# Minibinder mutations against a Rossellomorea DUF6241 protein

The target was a DUF6241 domain-containing protein from Rossellomorea.

Target sequence: MDVKSNKPTVTGKVDGNPFEENVKTPISEKLMRQYIHAMSHQKVRAGEKWSFFEITDERISFLLQQLDEKEYKNDEEYRDILTLWQKGDFSQAVSDHNTVWRLMGGNVGKAKGLLSAKQEKDYLEKQTRETR

Starting binder: SDPLYLFLKKEIERYRALLREARKKADESEAAAEAAAEIAGVLDNAQLALYFLQGDGEDDEEEARYYEERYQQKRERFRRLV

Predicted starting complex, target first:
Amino acid sequence: MDVKSNKPTVTGKVDGNPFEENVKTPISEKLMRQYIHAMSHQKVRAGEKWSFFEITDERISFLLQQLDEKEYKNDEEYRDILTLWQKGDFSQAVSDHNTVWRLMGGNVGKAKGLLSAKQEKDYLEKQTRETR
Amino acid sequence: SDPLYLFLKKEIERYRALLREARKKADESEAAAEAAAEIAGVLDNAQLALYFLQGDGEDDEEEARYYEERYQQKRERFRRLV
């Protein structure tokens, strides 16, 4: 390696925000919660699903990098969620959704169960016409 | 601010109703499906603006402005469709 970056650990940063939003980075804790919440909707059954982002490896990695760059009050909760998701483990998605939903001041839309693979596919197909 | 907060709450309720109506027809009309997508974008950004408006940090204020601007852009786009 002839040239080495002197920057602290901002490894794996994609050009721009992979959520394609023009917001300051490192992102706020409120936005961290909201991104996790929006991504969780494809995995859970809830009465009200406010906002949507598809789960991608790039988005999970970006959020984990944000945890390395900024100290959040609830760091451990986000890291626990995102490290499981990074492994493809969504078995706790109901709890994951409800953790961030509660931190966001949740009243309605508590997750009640996991979606089946068919239900997730159906949900994702409907979201191609609804964008943030 | 209290006026923007109340305005956004009313807008959210209005667009929820519009979205329900558009979704009833989305399977049978491409125009209704397109309208539902536009309405959902307006609604999402209004809800995000309201969510960040209730924060008191500098980042929250900047994010509130960002989502309010997107709400205005998407509302303008939807208004031109109808």

All structures and outcomes described here were computed, and none was measured.

## Binder helices 2 and 3

Y67->V, in helix 3, was predicted to be harmful and was dropped. The tyrosine had lain against target E21 and hydrogen-bonded to E21 and R132. Valine, probably too short to span that space, met target K30 instead as the binder shifted.

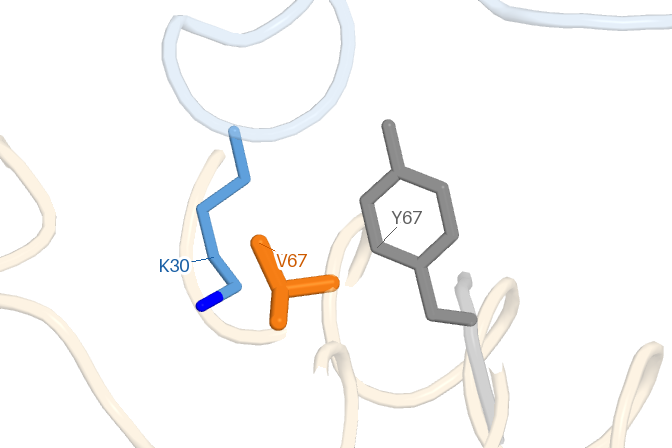
Y67->V beside target K30, with the old binder overlaid on the new pose (old side chain gray, new orange, target residues blue). In every panel, a dashed line is a polar contact in that particular model; the description keeps to bonds found in a majority of the models.

K74->T, further along that helix, was predicted to be very harmful. Lysine had rested against target R132, whereas threonine found no lasting partner and the binder docked differently. The position may need lysine's reach or its charge.

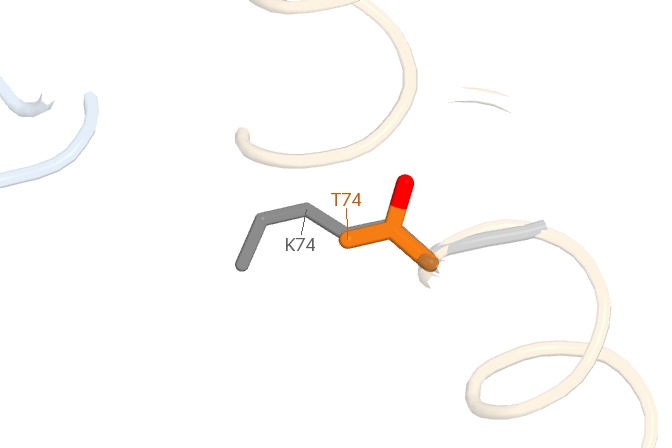
K74->T with the old binder overlaid on the new pose and no target residue near enough to draw.

For F52->Y + Y67->L, the prediction was again very harmful. F52, in helix 2, had sat against target K30 and L31, and Y67 against E21. The mutant could not be placed reliably on the target, and neither mutation could be blamed individually.

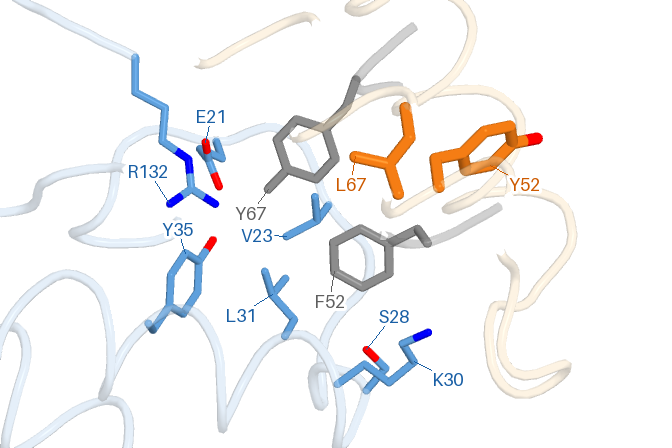
F52->Y + Y67->L overlaid on the earlier pose, among target E21, K30, L31 and R132.

E63->P + Y67->F was predicted to be harmless, but with no gain the starting design remained the best so far. Proline gave up E63's hydrogen bond to target S28 and its contact with L31. Phenylalanine lost the tyrosine's hydrogen bonds but nestled against target E21, L31 and R132. Set beside the valine result, this suggested that the ring at 67 mattered more than the hydroxyl.

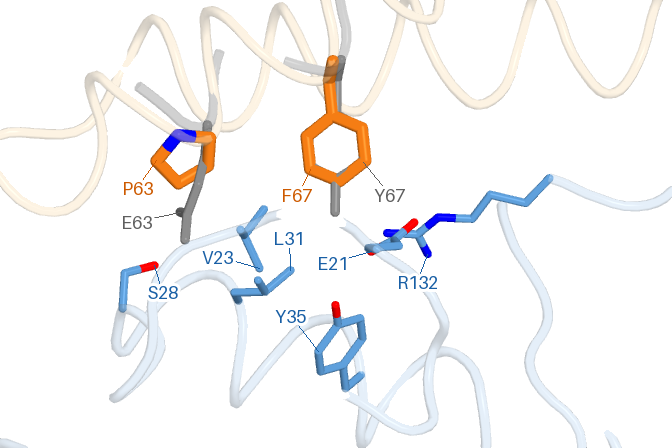
E63->P + Y67->F with target E21, S28, L31 and R132.

D44->E + Y66->W was predicted to be severely harmful. D44, in helix 2, had touched target S51, while Y66, in helix 3, had covered the target's E21–V23 loop and hydrogen-bonded to the N22 backbone. Either larger side chain might have crowded its site, but no dependable complex emerged to show which.

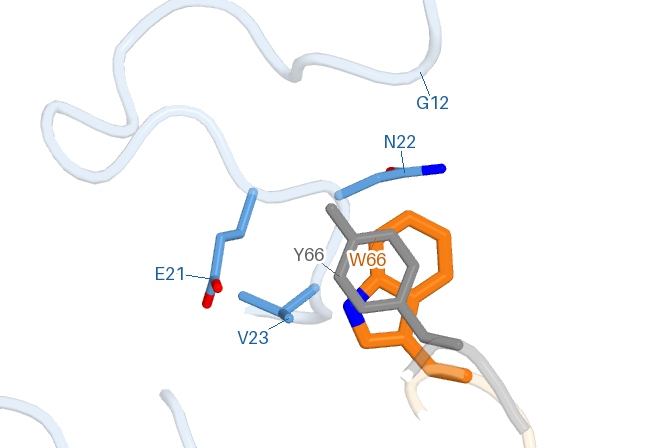
Y66->W beside target G12, E21, N22 and V23.

## Around target W50 and R129

A36->F + Q47->H, both in helix 2, was predicted to be helpful and became the best design so far. Position 36 had no persistent target contact before or after. Histidine kept Q47's contact with target W50 without its hydrogen bond. Binder R16 and L43 also settled against W50 as L48 and Y51 left it, and binder E34 gained a salt bridge to target R129. This rearrangement may explain the gain, but neither mutation was tested alone.

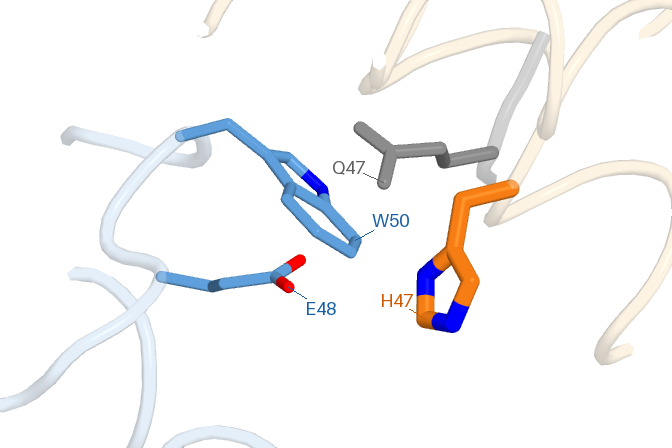
Q47->H beside target E48 and W50.

E38->F, made on this new background, was predicted to be strongly harmful. The helix 2 glutamate had formed a salt bridge with target R129, which the uncharged ring did not engage. Binder R16 and L43 also slipped off W50. The charge pair plausibly helped hold the binder in register.

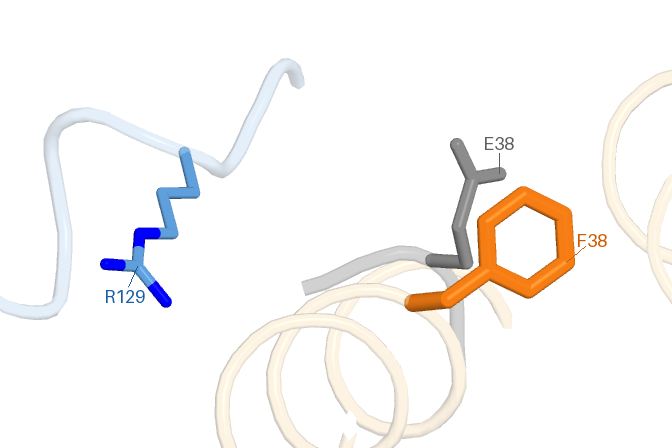
E38->F with target R129.

## The patch at target K30 and L31

A harmless result was predicted for F52->I, which was not kept. Isoleucine only grazed target K30, where phenylalanine had leaned on both K30 and L31, and binder D60 lost its salt bridge to K30. New hydrogen bonds from binder D44, Y51 and E63 may have compensated.

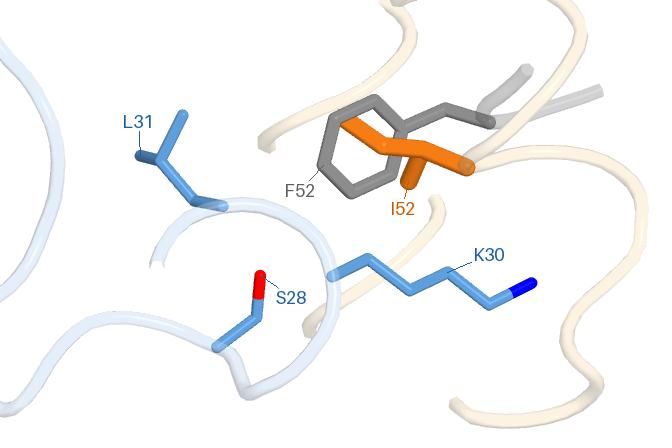
F52->I with target S28, K30 and L31.

F52->Q was predicted to be very harmful. The binder adopted a different pose, with a backbone hydrogen bond to target K30 replacing the ring's contacts. Since isoleucine had been tolerated, the site appeared to prefer a nonpolar side chain, as would suit L31 and the hydrocarbon stem of K30.

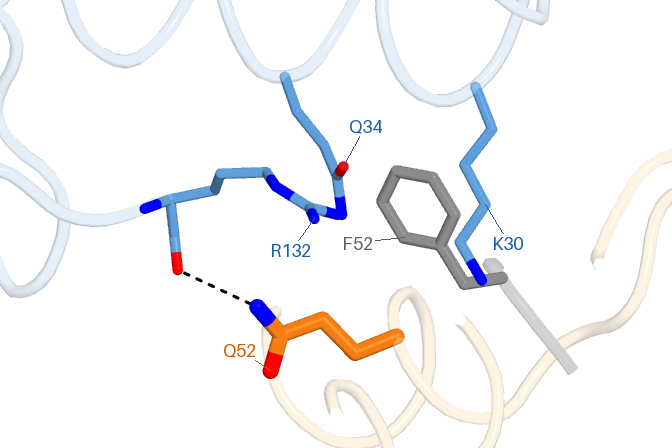
F52->Q with target K30, Q34 and R132, the old binder overlaid on the new pose.

## Charged edges and binder helix 1

D27->E, in helix 1, was predicted to be harmful. Aspartate had made a salt bridge with target K126, but glutamate held no partner, and the bridge from binder E34 to target R129 also disappeared. With the charge unchanged, side-chain length was the likely problem.

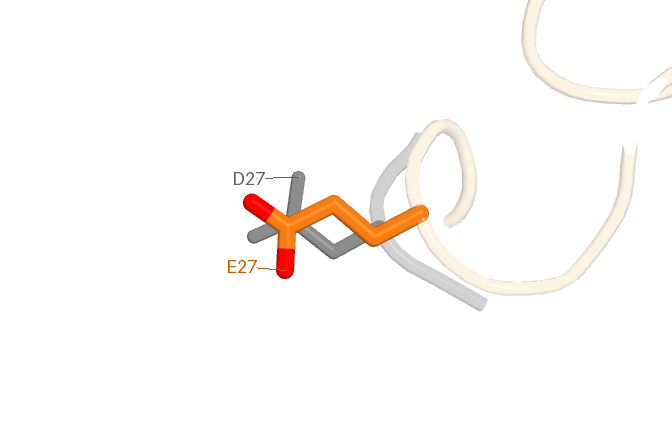
D27->E with the old binder overlaid on the new pose and no target residue in drawing range.

The charge reversal E63->R was predicted to be harmless and was not adopted. Arginine retained the glutamate's contact with target V23 and added a salt bridge to E21. However, the binder shifted and lost the pairing of its E34 with target R129, perhaps cancelling the benefit.

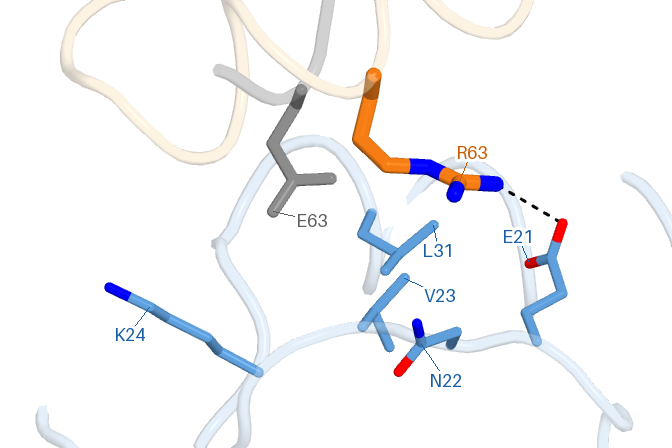
E63->R with target E21, N22, V23, K24 and L31.

I12->V, in helix 1, was predicted to be helpful and joined A36->F + Q47->H in the best design so far. Neither side chain stayed in contact with the target, so the contacts did not explain the gain. A subtle change in the binder's own packing was one possibility.

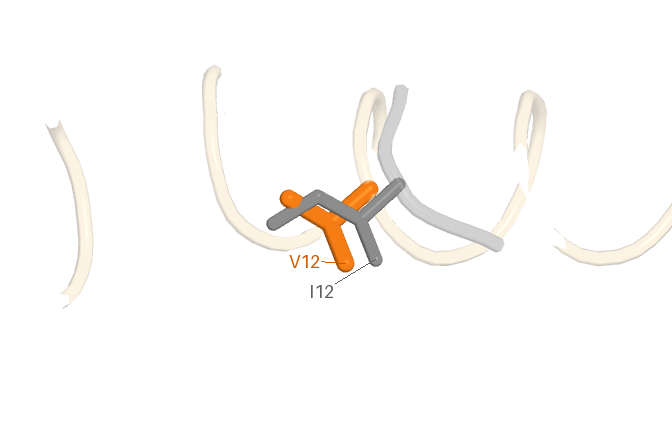
I12->V, with no target residue close enough to draw.

R16->I, a turn further on, was predicted to be harmless, leaving the best design so far unchanged. Isoleucine gave up the salt bridge to target E48 but still lay against W50. That bridge therefore seemed dispensable, at least with the tryptophan covered.

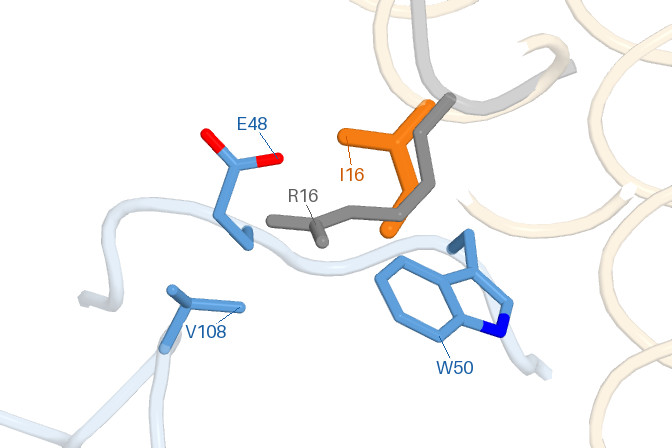
R16->I with target E48, W50 and V108.

## Near target T131, and a binder loop

The prediction for A40->K + K74->D was severely harmful. A40, in helix 2, had brushed target W50 and T131, and K74 had only brushed T131. The mutant had no credible docked position, so the separate effects of added bulk at 40 and reversed charge at 74 were unclear.

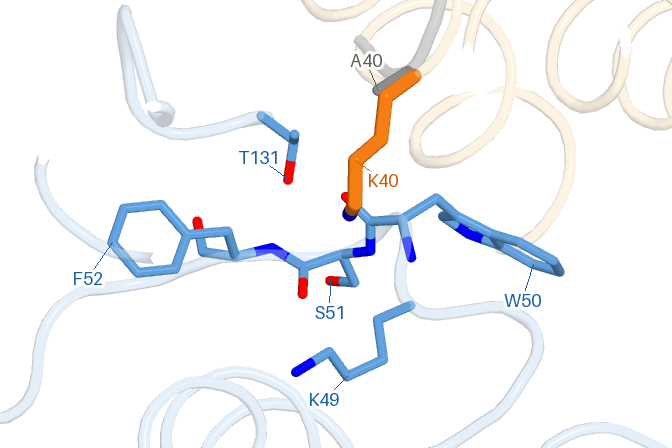
A40->K overlaid on the earlier pose, with target K49, W50, S51, F52 and T131.

S29->N was predicted to be harmless and was not carried forward. Neither residue engaged the target from this binder loop, consistent with a neutral swap of small polar side chains.

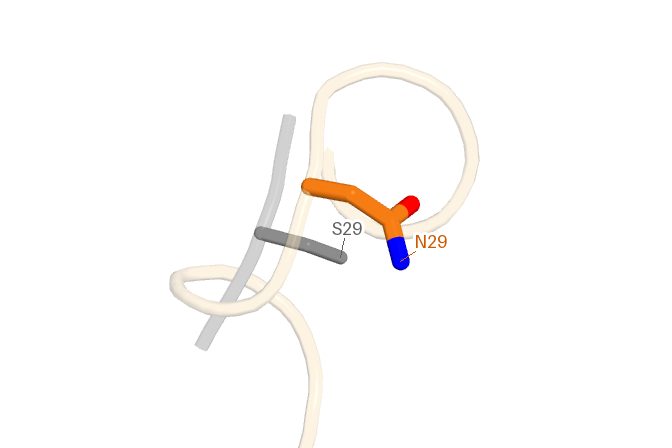
S29->N, with no target residue near enough to show.

K74->D alone was predicted to be very harmful, again leaving no reliable pose. It was thus enough to account for the double mutant's loss, and the effect of A40->K stayed unknown. Lysine's faint contact with target T131 could not explain so large a drop. Both threonine and aspartate removed a long, positive side chain, which may have mattered for the binder's fold or its approach to the target.

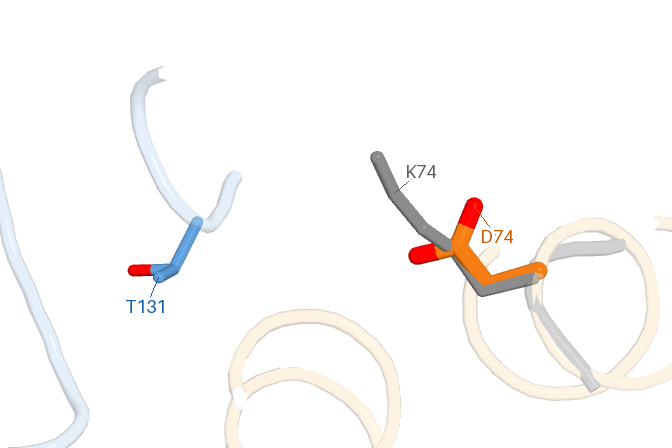
K74->D overlaid on the earlier pose, with target T131.

## What the target favored

The best design overall carried I12->V + A36->F + Q47->H. It was predicted to be far better than the start, with a confidently modelled interface.

Final binder: SDPLYLFLKKEVERYRALLREARKKADESEAAAEAFAEIAGVLDNAHLALYFLQGDGEDDEEEARYYEERYQQKRERFRRLV

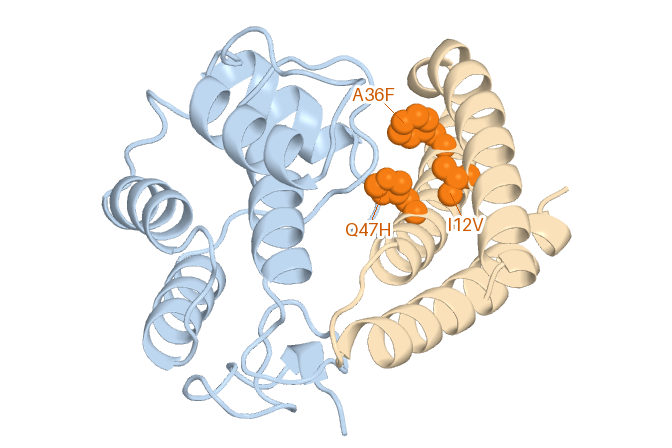
The final complex, with the target pale blue, the binder pale orange and the mutated side chains as orange spheres.

The predictions favored covering target W50, which the final binder did with R16, L19, L43, D44 and H47. Binder Y51 and F52 lay against target K30, and Y66 and Y67 against the E21–V23 loop. Position 52 appeared to need a nonpolar side chain and position 67 an aromatic ring.

Around these patches, the models favored acids facing the target's basic residues: binder D27 with K126, E34 and E38 with R129, D44 with R132, D59 with K24, and D60 with K30. Of those changed singly, D27 and E38 both proved sensitive. Binder positions 16, 29 and 63 tolerated the substitutions tried.

The predictions argued against replacing K74 with a short side chain, removing the acid at 38, lengthening D27, putting glutamine at 52 or valine at 67, and enlarging D44 and Y66 together.